Designing a minibinder against alkyl hydroperoxide reductase E

A tyrosine on one of the target's helices was the landmark of this site, offering a broad aromatic ring for binder side chains to gather around. The target was alkyl hydroperoxide reductase E from Actinomycetota, and the binder was a helical miniprotein of 65 residues. Nothing here was measured experimentally: structures and binding effects alike were predicted by computation.

Target sequence: MGVGVGQIAPDFTLPANDGSKFTLSEQCTKGPVVLVFFPFAFTGVCRSELAVLSEMKQEFADHNTQVVAISCDSAYSLQVFAEKDSLTIPLLSDFWPHGHVATQYDVFLEDKGFATRGTYVIDSDCIVRWSVINGPGFERDAGQYLAAVELLHD

Starting binder sequence: MTKEEALEILEEIYKILKKNGVTEEREVYHMSYNLSKIIEQYPFTEEELEEIYEKMDELFRRLIA

The two are predicted to dock like this:
Amino acid sequence: MGVGVGQIAPDFTLPANDGSKFTLSEQCTKGPVVLVFFPFAFTGVCRSELAVLSEMKQEFADHNTQVVAISCDSAYSLQVFAEKDSLTIPLLSDFWPHGHVATQYDVFLEDKGFATRGTYVIDSDCIVRWSVINGPGFERDAGQYLAAVELLHD
Amino acid sequence: MTKEEALEILEEIYKILKKNGVTEEREVYHMSYNLSKIIEQYPFTEEELEEIYEKMDELFRRLIA
């Protein structure tokens, strides 16, 4: 059930930390999307990665690109997480059905009950153009996402 | 995350759940599951875990009651 480069990204609608709904196909019509799966709110590597992405938000926006993160946490947990850490990118809740979207993207760890660190760069036609999947303890390099986004405009 | 930070996070989540009128037992138990999985990621002592879980139970009982 994995999603490879060149394939259509599985569509989904999930609640965000601010109470809004995020539908991938609708957002793709506005420009590319960087979709960042992570294991848990409030945990060390997750806090570091999402802080970096929040700092880089304008660099992605300069390329008409939205960055969103997704975990199997409740939207309420994600709301508190974003408030405490001053995170400025949307946090999407894949809590119910638990890990359903993470499973479609082949990043759900069934034996652990959470998503590993997968990132998908998705173009405005909703096609995966770049991806990386790290294990749950291994921080990703957000500069690679930005580089992949920059190549979309070539 | 320290025990004190965990207790603070529990209070903040309680306030948000209360503000949003979350009182259904199933939703409250799903929240406690999510929070317990997050807490498990930290090397809390048995004494710290007892305190954290007593607080969580107290707060979530108030939502259902």

At the start, binder I16, L17 and N20 on helix 1 and V22 in the following loop surrounded that tyrosine, target Y76. Earlier in helix 1, I9 touched target F42 and K84, E12 and I13 met target V80, and E8 formed a salt bridge with target K84. Binder helix 2 lay mostly against target loops carrying F40, F42, D73, S74, F95 and W96. Each variant was made from, and compared with, the best design so far, called the parent. All substitutions were in the binder.

1. E12Q+M31L gave a large predicted loss. In the parent, E12 on helix 1 rested against target V80, and M31 on helix 2 reached target S74 and Y76. The variant could not be placed reliably on the target, so its contacts were unknown. Removing a charge, branching a flexible side chain, or both could have been responsible.

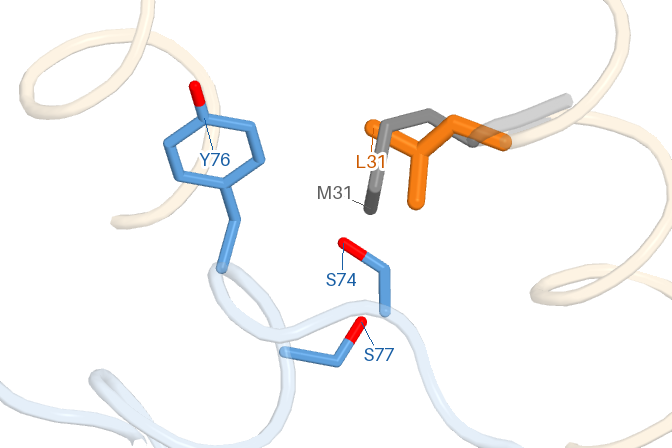
M31L is overlaid on the parent's pose near target S74, Y76 and S77, with the old side chain gray, the new one orange and target residues blue. Only one of the repeated predictions is pictured each time, with dashes for its possible hydrogen bonds; only those that persist from model to model count as bonds in the text.

2. N34G brought a large predicted loss. From helix 2, N34 had hydrogen-bonded to target D73, S77 and the backbone of S74, whereas the variant had no dependable binding geometry. Glycine has no side chain to make those bonds and also tends to loosen helices, so both effects may have contributed.

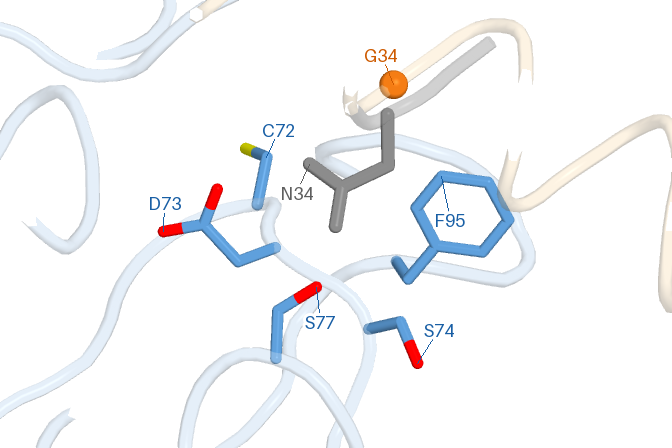
N34G is superimposed on the parent's pose beside target D73, S74, S77 and F95.

3. I9W+L17V produced a predicted loss. On helix 1, I9 had touched target F42 and K84, while L17 lay against target Y76. The variant's placement was uncertain. Tryptophan may have fitted the first spot poorly, or the shorter valine may have fallen short of the tyrosine, but the pairing left the cause open.

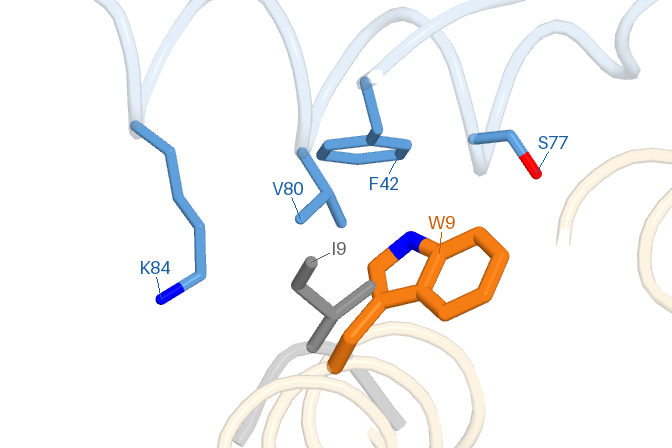
I9W is shown among target F42, S77, V80 and K84.

4. For I9Y alone, the predicted loss was large. No reliable model showed what replaced the isoleucine's contacts with target F42 and K84. A rigid ring with a polar tip probably suited this spot less than a compact hydrocarbon did. Bulk alone was an incomplete explanation, since the variant carrying the larger tryptophan had lost less.

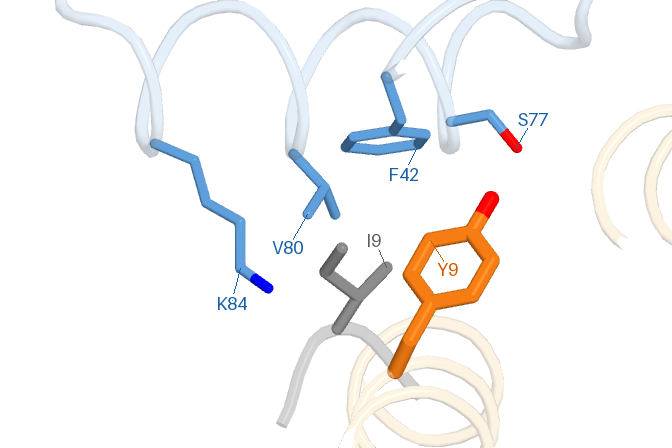
I9Y appears with target F42, S77, V80 and K84.

5. I13V+N34G led to a large predicted loss. It trimmed the helix 1 residue touching target V80 and again removed the side chain bonded to target D73, S74 and S77, leaving the binding mode unresolved. Because N34G had caused a large loss by itself, little could be learned about valine at position 13.

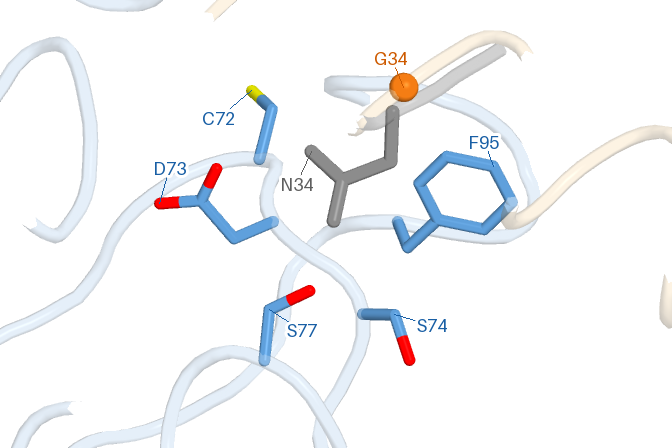
The N34G substitution of this pair is laid over the parent's pose near target D73, S74 and S77.

6. I16S+L17M left the prediction essentially unchanged, and the parent was retained. On helix 1, I16 had leaned on target Y76 and Q79, whereas S16 hydrogen-bonded to Q79. M17 preserved the leucine's contact with target Y76. Elsewhere, binder I13 gained target S77, binder M31 lost target Y76, and binder N34 gained target F95 while giving up its packing with D73 and its bond to the S74 backbone. These exchanges may have roughly cancelled.

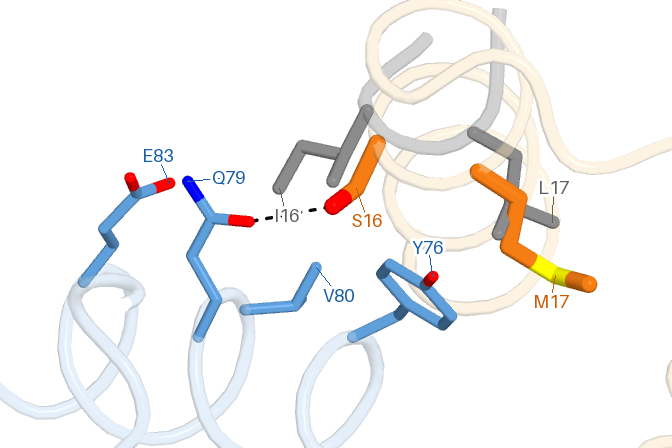
I16S+L17M is drawn with target Y76, Q79, V80 and E83.

7. V22M resulted in a large predicted loss. V22 had touched target Y76 from the loop between helices 1 and 2, and the variant found no convincing position on the target. Both side chains are hydrophobic, which suggested that the short, branched shape of valine mattered in this turn.

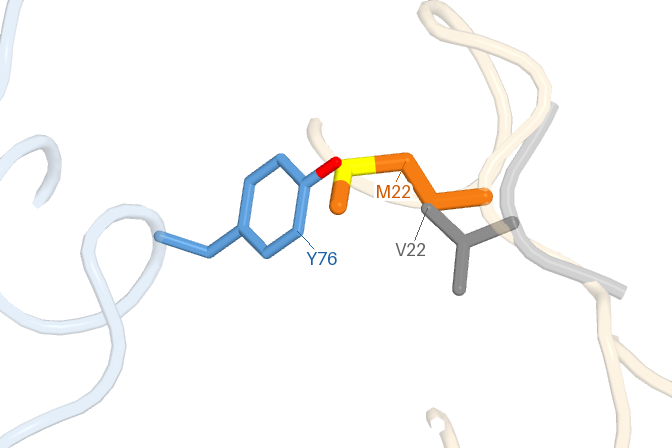
V22M is placed on the parent's pose next to target Y76.

8. M31I delivered a large predicted gain and became the parent. This helix 2 position kept its contact with target S74 but exchanged target Y76 for F95. Binder I13 picked up target S77. Binder N34 also reached target F95 and kept its hydrogen bond to D73, though it lost its packing there and its bonds to S77 and the S74 backbone. The compact isoleucine plausibly seated the helix better against the F95 ring, outweighing the lost polar contacts.

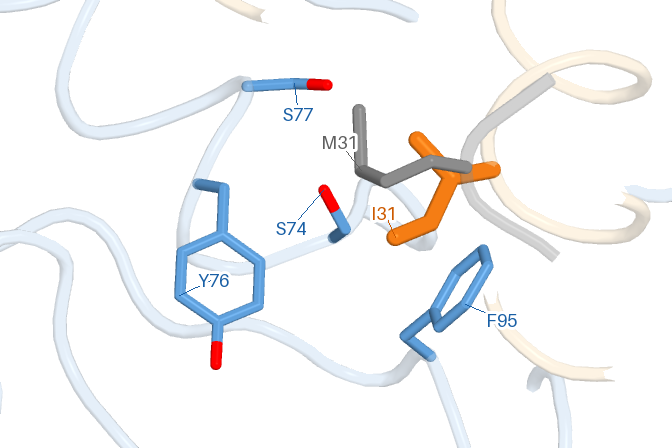
M31I is shown with target S74, Y76, S77 and F95.

9. N34Y+Q41W suffered a large predicted loss against the new parent. On helix 2, N34 had bonded to target D73 and touched F95, while Q41 lay against target F40 and T43. No trustworthy complex emerged. Either aromatic replacement might have crowded this face of the helix, and their effects could not be separated.

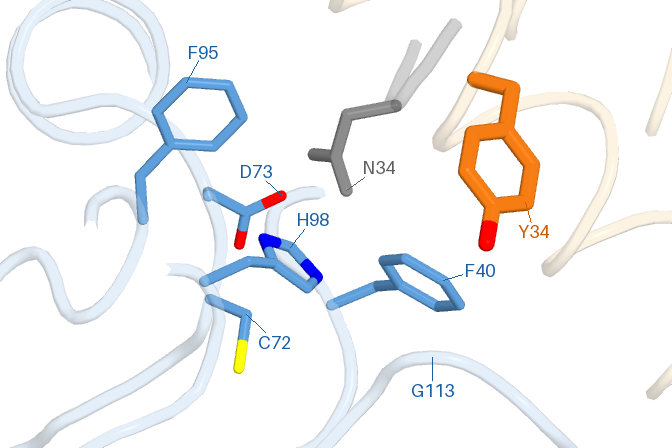
N34Y appears among target F40, D73, F95 and H98.

10. With I31L came a large predicted loss. I31 had fitted against target S74 and F95, but the leucine variant could not be positioned with confidence. The two residues have the same atoms and differ in where they branch, so the result pointed to shape rather than hydrophobicity. It also suggested that leucine could have contributed to the loss in variant 1.

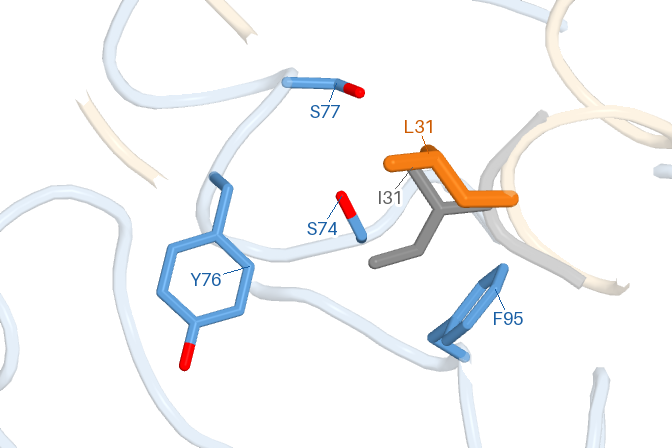
I31L is overlaid on the parent's pose beside target S74, Y76, S77 and F95.

11. N34M caused a large predicted loss. Methionine could in principle preserve the contact with target F95, but its side chain cannot donate the hydrogen bond that asparagine made to target D73. Leaving that carboxylate without its partner was a likely cost, although the modelled complex was too uncertain to show it.

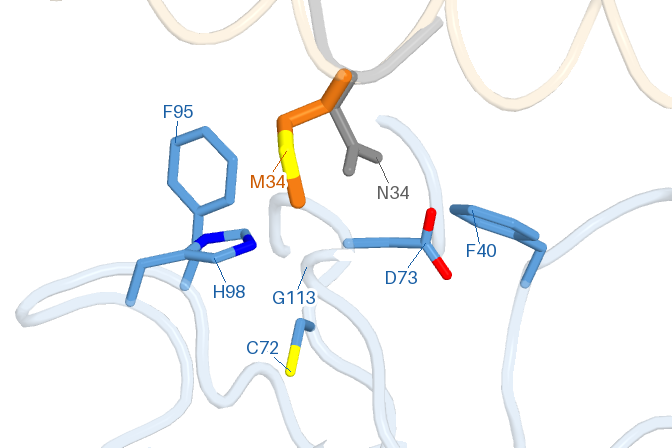
N34M is superimposed on the parent's pose near target F40, D73, F95 and H98.

12. H30W also met with a large predicted loss. H30 on helix 2 had nestled against target F95 and W96, and the variant's contacts could not be established. An aromatic patch can seem to invite a bigger ring, but there may have been room here only for something near histidine's size.

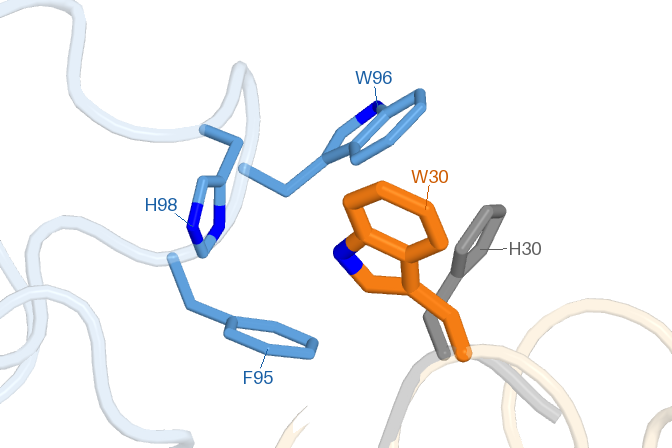
H30W is set on the parent's pose with target F95, W96 and H98.

13. Q41Y registered a large predicted loss. Q41 had lain along target F40 and T43 at the end of helix 2, and no reliable arrangement was found for the variant. A flexible glutamine may follow that surface better than a stiff ring, a reading also consistent with variant 9, which carried Q41W.

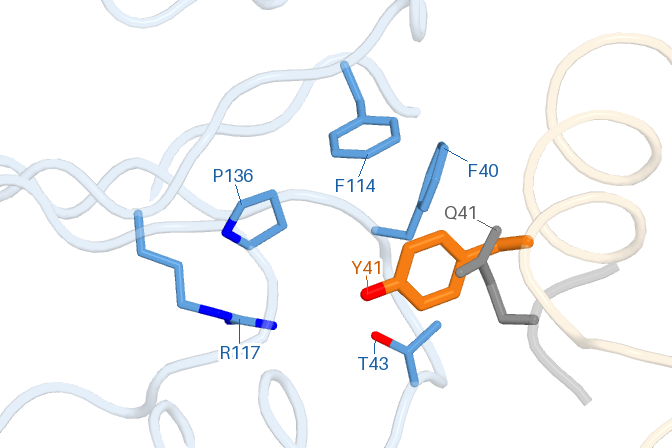
Q41Y is drawn near target F40, T43, F114, R117 and P136.

14. N20H+N34Q ended in a large predicted loss. N20 on helix 1 had touched target Y76, and N34 had engaged target D73 and F95. Where the variant would sit was unclear. Glutamine retains the amide but carries it one carbon farther out, which could have spoiled the bond to D73, though the histidine might equally have been responsible.

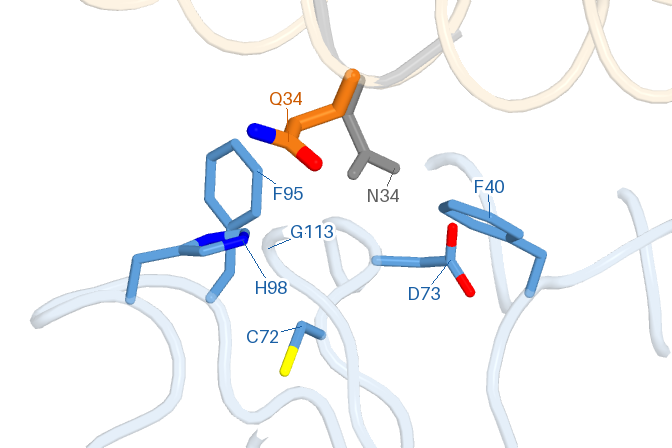
N34Q is laid over the parent's pose among target F40, D73, F95 and H98.

15. K37Y yielded a predicted loss. Both lysine and tyrosine at this helix 2 position rested on target F40, so the contacts did not explain the difference. Lysine's flexibility or positive charge may have been useful.

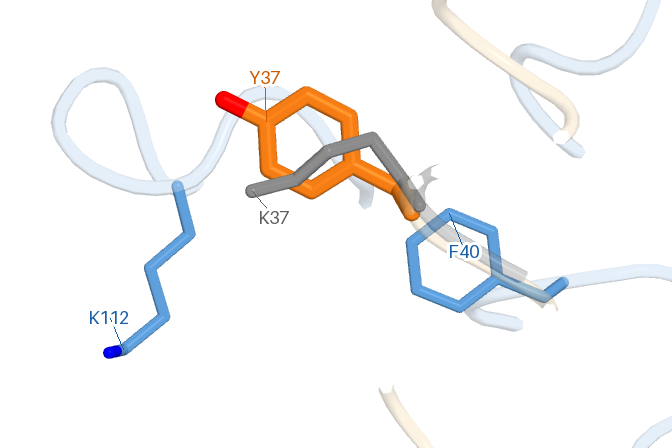
K37Y is shown beside target F40 and K112.

16. Y29H earned a predicted gain and was carried forward with M31I. Neither residue at this helix 2 position made lasting contact with the target, so the interface offered no direct explanation. An indirect effect on the binder's own structure was possible.

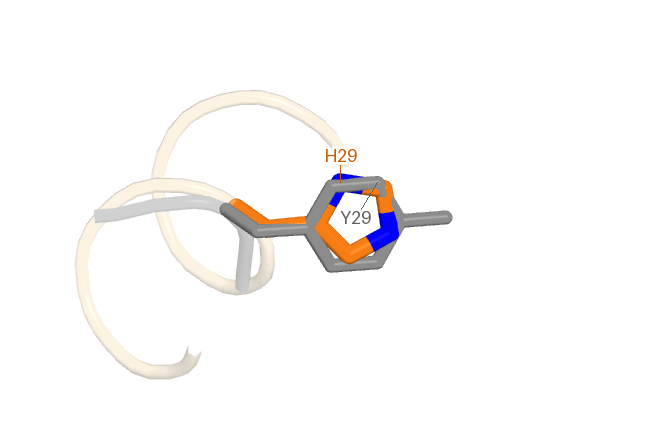
Y29H is shown on the binder, with no target residue near enough to draw.

17. Y33R+Y42F added a predicted gain, and both substitutions entered the parent. Position 33 on helix 2 had no persistent target partner before or after. In the loop beyond that helix, binder Y42 had hydrogen-bonded to the backbone of target F42, and the new phenylalanine gave up that bond while staying against target T43. The hydroxyl therefore appeared dispensable in this pairing, but neither substitution could be credited alone.

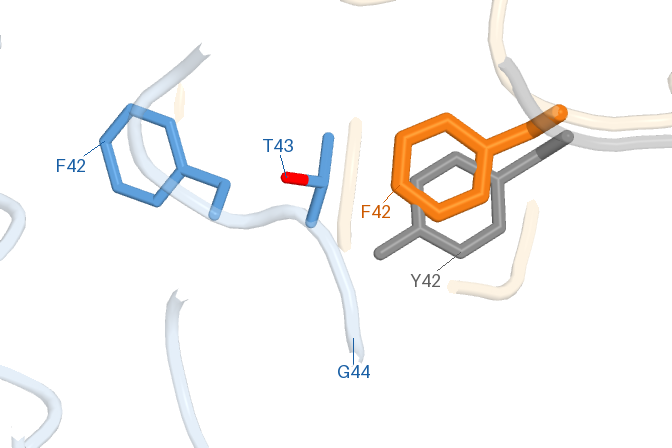
Binder substitution Y42F appears with target F42, T43 and G44.

18. I16L was neutral in the prediction and was not kept. Leucine touched target Y76 and Q79 from helix 1, just as isoleucine had. Together with the serine in variant 6, this suggested that position 16 was fairly tolerant, unlike position 31, where the same exchange of isomers had been costly.

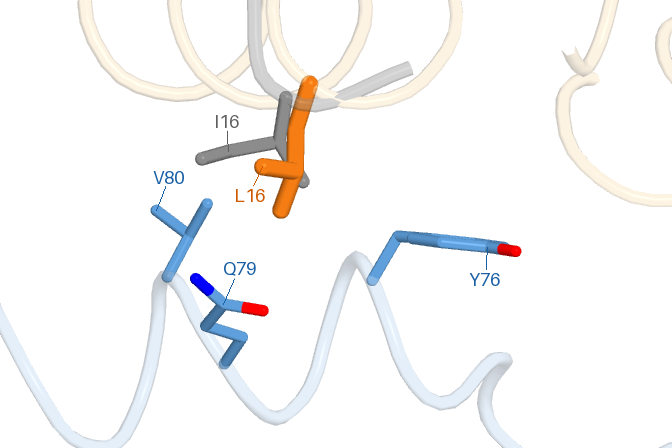
I16L is drawn against target Y76, Q79 and V80.

19. I9D incurred a large predicted loss. The parent's I9 lay against target F42 and K84, while the variant had no well-defined place on the target. Aspartate might seem a natural partner for the lysine, but putting a charge beside the phenylalanine and losing hydrophobic surface probably cost more than a salt bridge could repay.

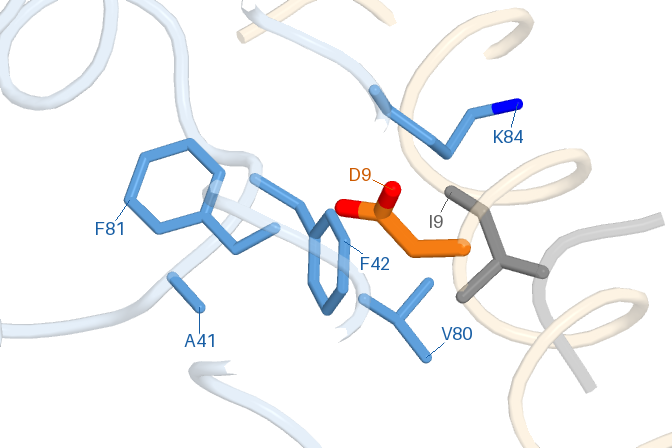
I9D is overlaid on the parent's pose near target F42, V80, F81 and K84.

The best design overall was variant 17, which carried Y29H+M31I+Y33R+Y42F. It showed a large predicted gain over the start, and its interface was modelled with confidence.

Final binder sequence: MTKEEALEILEEIYKILKKNGVTEEREVHHISRNLSKIIEQFPFTEEELEEIYEKMDELFRRLIA

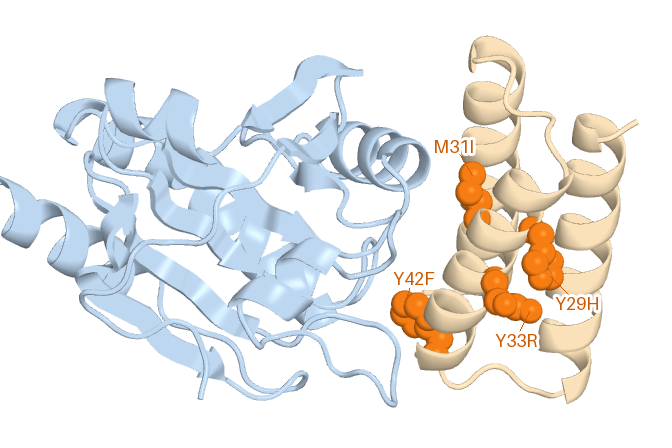
The final complex is shown with the target pale blue, the binder pale orange and the side chains of Y29H+M31I+Y33R+Y42F as orange spheres.

The predictions favored a binder that met this target's aromatic residues with closely fitting side chains of modest size. On helix 2, that meant isoleucine at 31 against target S74 and F95, asparagine at 34 bonded to target D73, and histidine at 30 beside target F95 and W96. Binder K37, I38 and Q41 covered target F40, with flexible polar chains preferred to tyrosine at 37 and 41. A ring at binder position 42 met target T43 and did not appear to need a hydroxyl. Away from direct contact, histidine was favored at 29, and arginine at 33 was assessed only together with Y42F.

Along helix 1 and its loop, the predictions favored branched hydrocarbons: isoleucine at 9 against target F42 and K84, and valine at 22 against target Y76. Binder I16, L17 and N20 completed the cluster around that tyrosine, with the most apparent latitude at 16. In the final model, binder I13 touched target F42, S77 and V80, and binder E8 and E12 formed salt bridges with target K84, though none of these positions was varied alone.

The changes to avoid, as predicted, were large rings at binder positions 9, 30, 37 and 41, a negative charge at 9, methionine at 22, leucine at 31, and giving up the asparagine at 34.